The target was an AraC family transcriptional regulator from Comamonadaceae, or possibly one domain of it. The site addressed by the binder, a nanobody, combined helix, strand and loop, with both hydrophobic and polar side chains exposed.

Target sequence: MALVEDLSVFLADFGESATLAGAPVRVIFDAPGGQFGGISATQPQVTIATASVPASYLDAVLVIPGRGSFSVSEHLPDGTGMSVLLLAAA

Starting nanobody: QVQLQESGGGLVQAGGSLRLSCAVSGISFIINTMYWYRQAPGKQRELVAIILSDGTPKYADSAKGRFTISRDNTKNTVYLQMDNLKPEDTAVYYCNAVALRRYYWGQGTQVTVSS

This is the structural model for those sequences.
């Protein structure tokens, strides 16, 4: 109960508005800066509430105004009510 | 193999300070978002702070004004500076991150704040 409320406040304060499969969501976006030339480069990702992720998330379209459209390639819940979505270009 | 190792915990009096570190090994690239969580006895693990790949910090309300998250990408290490500690901050502190399409958690470091 308190954990869920803290997460929603956190995303409301520090996230940005987006749509996921057409539904409004709040996300924290992070994309690789390209600082290292390793063979396992990081993908763009968002932090999102687990409850905001639809069951049919694979290839769902995430639209973030000002950043573009992405397809969801992976959903990684952390067990605390937060998830990371790994993104590919849409 | 990717590993996250927390350090810097200990026993401190209320009002004191500690600096936690989370060293990432087993990869040759910078991890994107790094997270600090904590878990007090009998409670669920809770988010404390997030730091983005470009160094931008985000803080839970419980940490604002007292904790500072930072990162050194040349060492693949994240820090949590904790000031003005209170007994309520007593917990095991964990770092985590997503890498190679999986979550990785450290083993945790104990922080105990006595009154």
């Amino acid at each position: 109960m308190a954990l869920v409320e803290d997460l929603s406040v956190f995303l409301a304060d520090f996230g940005e508005s987006a749509t996921l499969a057409g539904a409004p969501v709040r996300v924290i976006f992070d994309a690789p800066g390209g600082q290292f030339g390793g063979i396992s480069a990081t993908q763009p990702q968002v932090t999102i509430a687990t409850a905001s992720v639809p069951a049919s998330y694979l290839d769902a379209v995430l639209v973030i105004p000002g950043r573009g459209s992405f397809s969801v390639s992976e959903h990684l819940p952390d067990g605390t009510g937060m998830s990371v979505l790994l993104l590919a270009a849409a | 193999q990717v590993q996250l190792q927390e350090s810097g915990g200990g026993l401190v009096q209320a009002g004191g300070s500690l600096r936690l570190s989370c060293a990432v090994s087993g990869i040759s690239f910078i991890i994107n978002t790094m997270y600090w969580y904590r878990q007090a006895p009998g409670k669920q693990r809770e988010l404390v702070a997030i730091i983005l790949s470009d160094g931008t910090p985000k803080y839970a309300d419980s940490a604002k004004g007292r904790f500072t998250i930072s990162r050194d990408n040349t060492k693949n290490t994240v820090y949590l500076q904790m000031d003005n500690l209170k007994p309520e901050d007593t917990a095991v502190y964990y770092c985590n991150a997503v890498a190679l399409r999986r979550y990785y958690w450290g083993q945790g470091t104990q922080v105990t704040v006595s009154s």

All structures and binding outcomes here came from computation, with nothing measured. Numbering is sequential along each chain, rather than by an antibody scheme. Every edit was to the nanobody, and each mutant was made from and compared with the reference, the leading design at that point.

The first mutant carried Leu52Ile in CDR2, where leucine rested against target Asp30. Predicted binding was essentially unchanged, so the starting design remained the reference. Isoleucine kept the same contact, suggesting that the branching of this side chain mattered little.

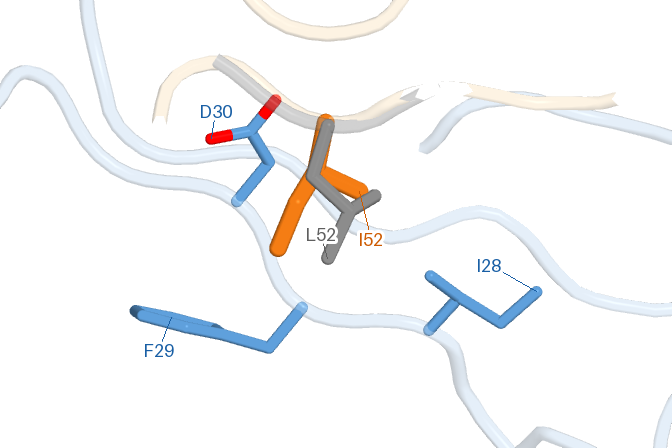
Leu52Ile near target Ile28, Phe29 and Asp30, with the old side chain gray, the new one orange and target residues blue. Each close-up shows one of several predicted models, with close polar atoms joined by dashes; some don't hold up in repeat predictions, and the text doesn't count them.

Ser28Ile and Phe29Met came together in CDR1. The serine had no stable partner, while the phenylalanine lay against target Thr42. Expected affinity stayed about level. Isoleucine found no partner either, and methionine touched target Ser40 and Thr42, so an aromatic ring seemed dispensable here.

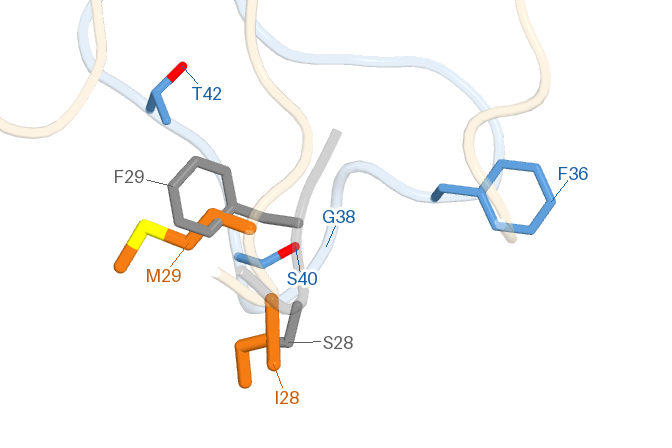
Phe29Met and Ser28Ile with target Phe36, Gly38, Ser40 and Thr42.

Ser28Ala changed that unengaged serine alone. It made little difference to predicted binding. Alanine only grazed target Ile39, consistent with a position at the edge of the interface.

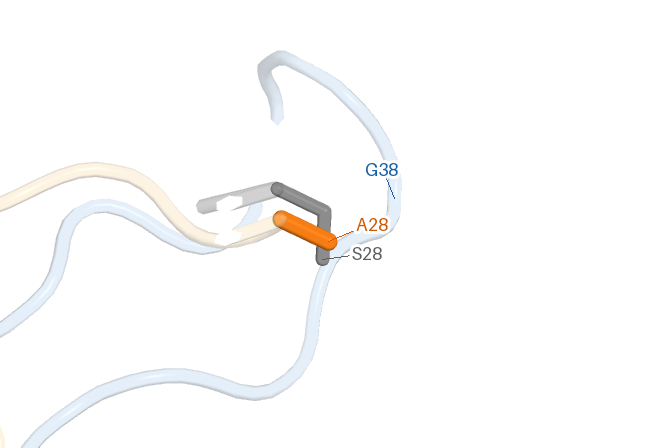
Ser28Ala beside target Gly38.

The next mutant combined Ile30Tyr, at a CDR1 residue that brushed target Thr42, with Leu52Lys, at the leucine next to target Asp30. Predicted binding was weaker. Tyrosine reached target Phe36, while lysine lay along target Ile28 and Asp30 and hydrogen-bonded to the backbone of target Phe29. It also brought a positive charge near target Arg67, a plausible penalty, although the tyrosine could have contributed.

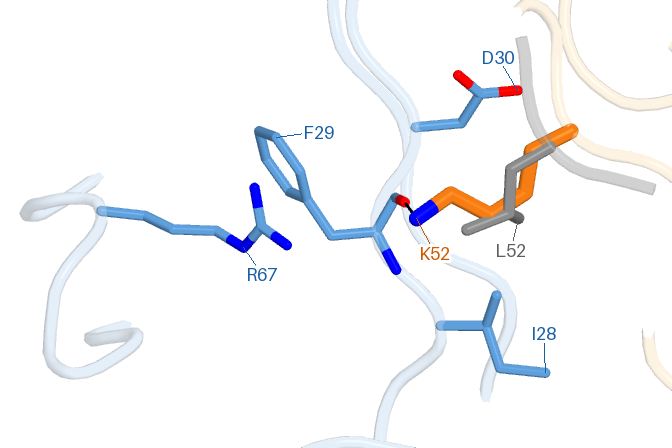
Leu52Lys among target Ile28, Phe29, Asp30 and Arg67.

Ser28Asp was paired with Arg102Tyr in CDR3. The serine was free of steady contacts, and the arginine just skimmed target Leu76. Predicted affinity hardly moved. Both replacements stayed similarly peripheral, and binder Asn32 lost its hydrogen bond to target Thr42 at no apparent net cost.

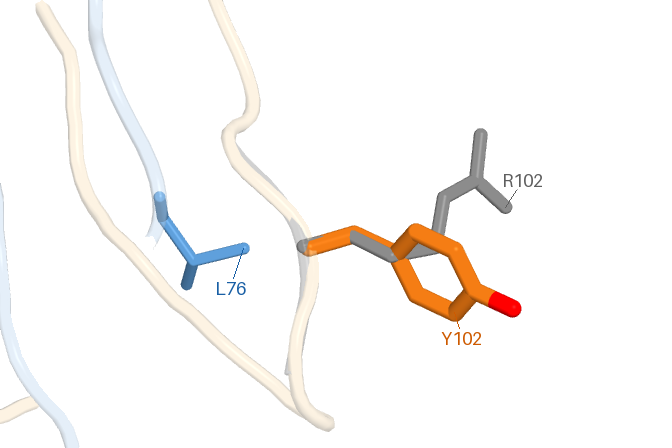
Arg102Tyr near target Leu76.

Ile50Val and Tyr103Ala shortened two side chains. Ile50 in CDR2 had contacted target Phe10, and Tyr103 in CDR3 had covered target Leu76, Pro77, Asp78 and Val84. The pair was expected to leave affinity about the same. Valine lost Phe10, and alanine retained only a glancing contact with Leu76. New contacts from binder Thr33 to target Asp30 and binder Arg45 to target Thr80 may have compensated, though binder Tyr37 slipped off Thr80.

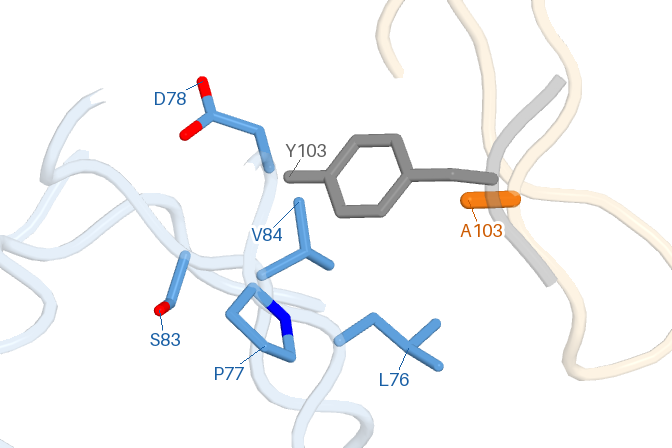
Tyr103Ala with target Leu76, Pro77, Asp78, Ser83 and Val84.

Lys58Phe and Tyr59Pro altered neighbors in CDR2. The lysine lay across target Phe10 and Phe14 and hydrogen-bonded to the Phe14 backbone, while the tyrosine only brushed those rings. Predicted binding was stronger, and this mutant became the reference. Phenylalanine gave up the hydrogen bond but contacted both rings and target Ile28, proline remained marginal, and binder Tyr103 gained a bond to the target Leu76 backbone. An aromatic ring plausibly suited this hydrophobic patch, though proline's backbone restraint could also have helped.

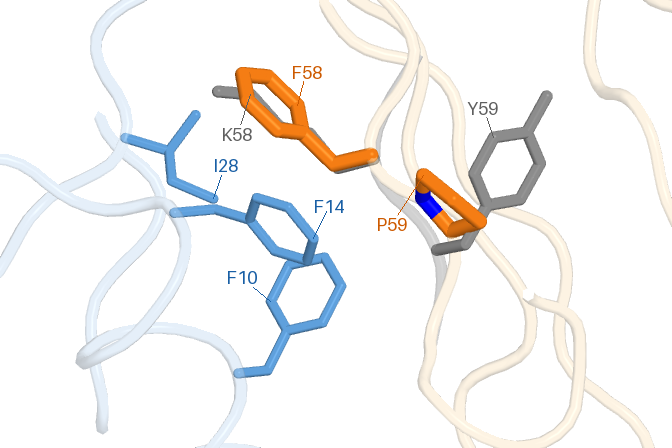
Lys58Phe and Tyr59Pro facing target Phe10, Phe14 and Ile28.

Ile50Phe with Phe58Lys moved the ring from position 58, where it met target Phe10, Phe14 and Ile28, to position 50, which touched Phe10. The swap was expected to reduce affinity. Phe50 reached target Phe10, Ile28 and Thr47, while lysine held only Phe14, including its backbone. Binder Ala60 also lost Phe10. Crowding at 50, poorer coverage from 58, or both could have been responsible.

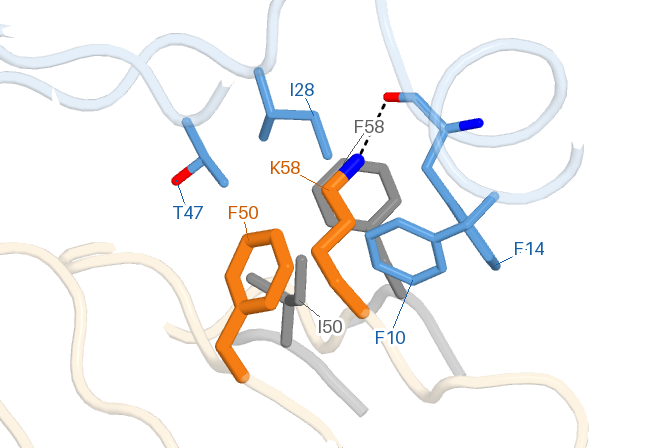
Phe58Lys and Ile50Phe with target Phe10, Phe14, Ile28 and Thr47.

Asn32Val and Thr33Leu replaced polar residues in CDR1. The asparagine hydrogen-bonded to target Thr42 and the Gln43 backbone, and the threonine to target Asp30 and Gln45. Predicted binding weakened. Both replacements sat against Asp30 and Gln45, with valine also touching target Ala31 and Pro32 and leucine target Val46, but the hydrogen bonds were gone. Covering polar groups without offering them partners was the likely cost.

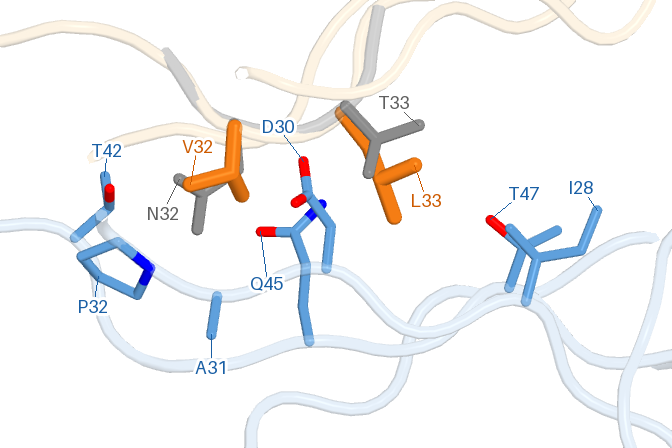
Asn32Val and Thr33Leu amid target Ile28, Asp30, Ala31, Pro32, Thr42, Gln45 and Thr47.

Asn32Arg and Phe58Thr changed that same hydrogen-bonding asparagine and the ring on target Phe10, Phe14 and Ile28. Expected affinity fell. Arginine merely grazed target Thr42, threonine no longer reached Ile28, and the backbone of binder Thr33 lost its bond to target Asp30. With both regions disturbed, neither edit could be singled out.

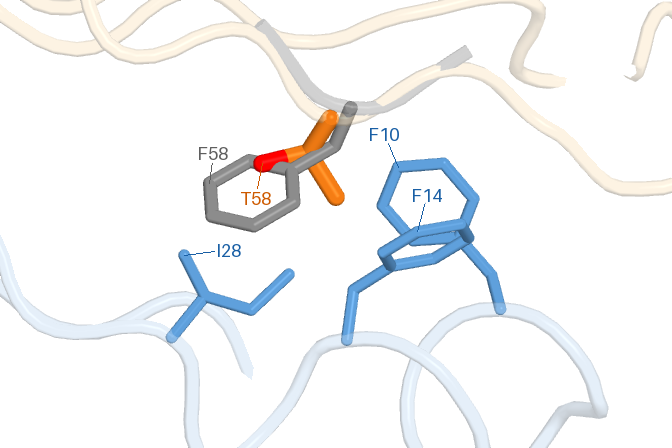
Phe58Thr beside target Phe10, Phe14 and Ile28.

Tyr103Ile replaced the tyrosine that spanned target Leu76, Pro77, Asp78 and Val84 and bonded to the Leu76 backbone. This edit was expected to enhance affinity and was carried into a new reference. Isoleucine kept Leu76, Pro77 and Asp78, losing Val84 and the hydrogen bond. Meanwhile, binder Tyr37 gained a hydrogen bond to target Thr80, binder Trp105 settled against Thr80, and binder Asn32 bonded to target Gln45. A more compact hydrophobic side chain may have let the surrounding residues seat better.

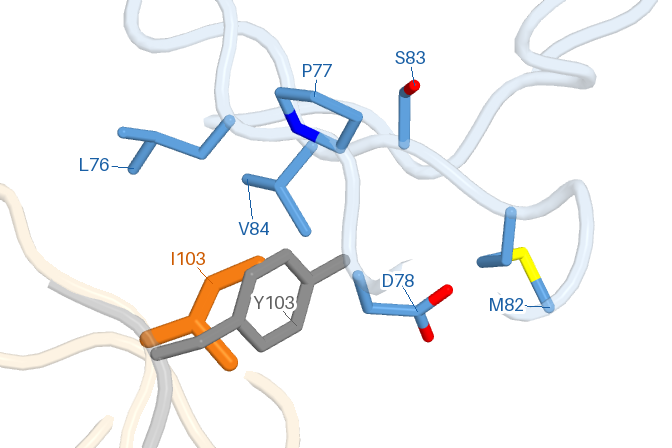
Tyr103Ile with target Leu76, Pro77, Asp78, Met82, Ser83 and Val84.

Ser53Asp was combined with Ile103Gln. The CDR2 serine hydrogen-bonded to target Asp30 and the Ala31 backbone, and the isoleucine rested on target Leu76, Pro77 and Asp78. Predicted binding was far weaker. No reliable bound arrangement emerged, so the new contacts were unknown. Aspartate could have repelled Asp30, and glutamine may have been a poor match for Leu76.

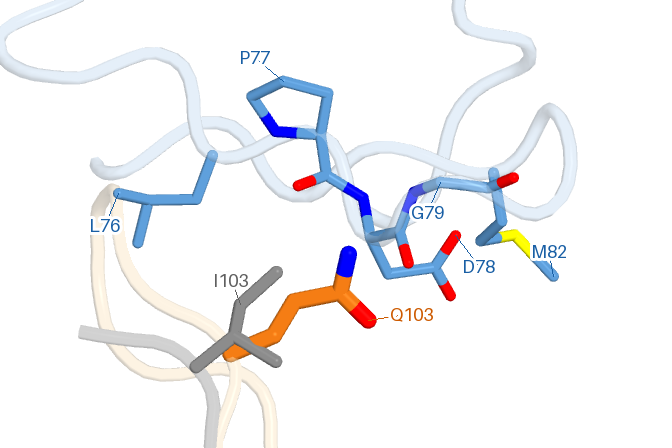
Ile103Gln, overlaid on the reference pose, with target Leu76, Pro77, Asp78, Gly79 and Met82.

Ile50Tyr changed only the isoleucine adjoining target Phe10. It was expected to reduce affinity sharply, and the nanobody could not be placed with confidence. Since valine had been tolerated and phenylalanine had appeared in a mutant with weaker predicted binding, limited room was a reasonable explanation.

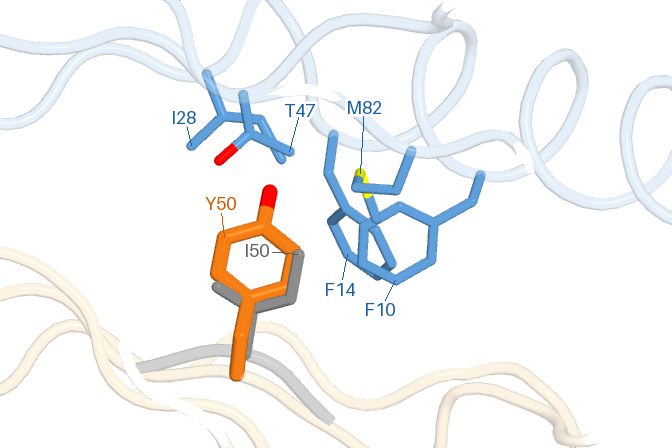
Ile50Tyr, overlaid on the reference pose, with target Phe10, Phe14, Ile28, Thr47 and Met82.

Asn32Asp came with Pro59Arg. The asparagine now bonded to target Thr42, Gln45 and the Gln43 backbone, while the proline lightly touched target Phe10 and Phe14. Predicted binding was weaker. Aspartate kept only Thr42, and arginine stayed marginal. Unlike an amide, a carboxylate cannot donate hydrogen bonds, which may explain the loss, though removing proline could also have mattered.

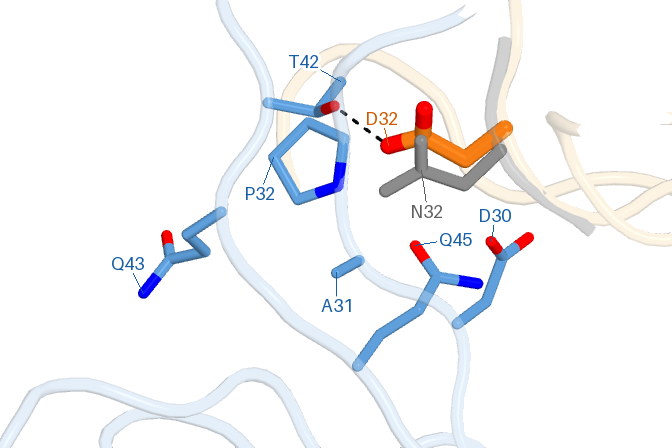
Asn32Asp with target Asp30, Ala31, Pro32, Thr42, Gln43 and Gln45.

Ile31Val altered a CDR1 residue with no lasting partner, and Leu52Asn the leucine against target Asp30. Predicted binding strengthened, making this mutant the reference. Valine brushed target Thr42, while asparagine kept Asp30 and hydrogen-bonded to the target Phe29 backbone. Binder Pro59 closed onto target Phe14, and binder Ile103 left target Pro77. Asparagine perhaps supplied the bond that lysine had made without its charge near target Arg67, but valine's share was not separable.

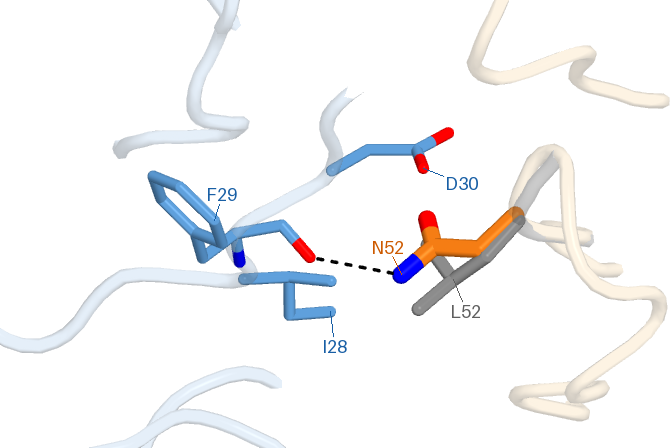
Leu52Asn next to target Ile28, Phe29 and Asp30.

Phe58Leu and Ile103Thr edited the ring on target Phe10, Phe14 and Ile28 and the isoleucine on target Leu76 and Asp78. Expected affinity dropped steeply. Leucine kept the same partners, whereas threonine held only Asp78. Less hydrophobic coverage may have contributed, but the contacts did not explain so large a drop, especially as alanine had been tolerated at 103 in an earlier background.

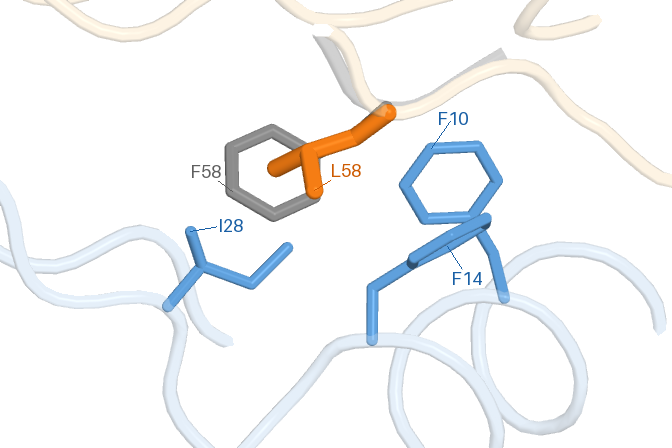
Phe58Leu against target Phe10, Phe14 and Ile28.

Ile30Leu changed the isoleucine that skimmed target Thr42. Predicted binding was about the same, and the reference was kept. Leucine made the same faint contact, as suited a conservative edit at the rim.

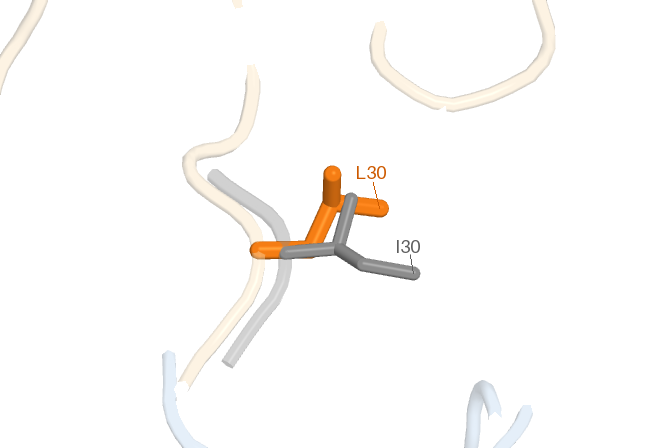
Ile30Leu, with no target residue near enough to be drawn.

The best design overall therefore carried Ile31Val, Leu52Asn, Lys58Phe, Tyr59Pro and Tyr103Ile. Its modelled interface was confident, and its predicted binding was far stronger than the starting design's.

Final nanobody: QVQLQESGGGLVQAGGSLRLSCAVSGISFIVNTMYWYRQAPGKQRELVAIINSDGTPFPADSAKGRFTISRDNTKNTVYLQMDNLKPEDTAVYYCNAVALRRIYWGQGTQVTVSS

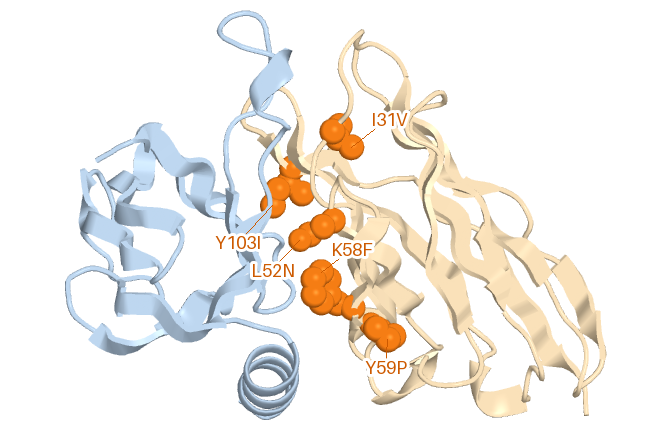
The final complex, with the target pale blue, the binder pale orange and side chains differing from the start as orange spheres.

The predictions favored hydrophobic cover for target Phe10, Phe14 and Ile28, from phenylalanine at binder position 58, accompanied by Pro59, Leu47 and a modest aliphatic residue at 50. Around target Phe29, Asp30, Gln43 and Gln45, they favored small, neutral hydrogen-bonding residues: binder Asn32, Thr33, Asn52 and Ser53. Near target Leu76 and Asp78, isoleucine at 103 was preferred to tyrosine. Binder Tyr35, Tyr37, Val98, Trp105 and the salt bridge from binder Arg101 to target Glu74 also supported the modelled interface but were never varied.

Binder positions 28, 29 and 102 appeared tolerant of the edits tried. The clearest thing to avoid was tyrosine at 50. On evidence from paired edits, the predictions also disfavored replacing Asn32, Thr33 or Phe58, putting polar residues at 103, and placing lysine at 52 or aspartate at 53, near like charges on the target.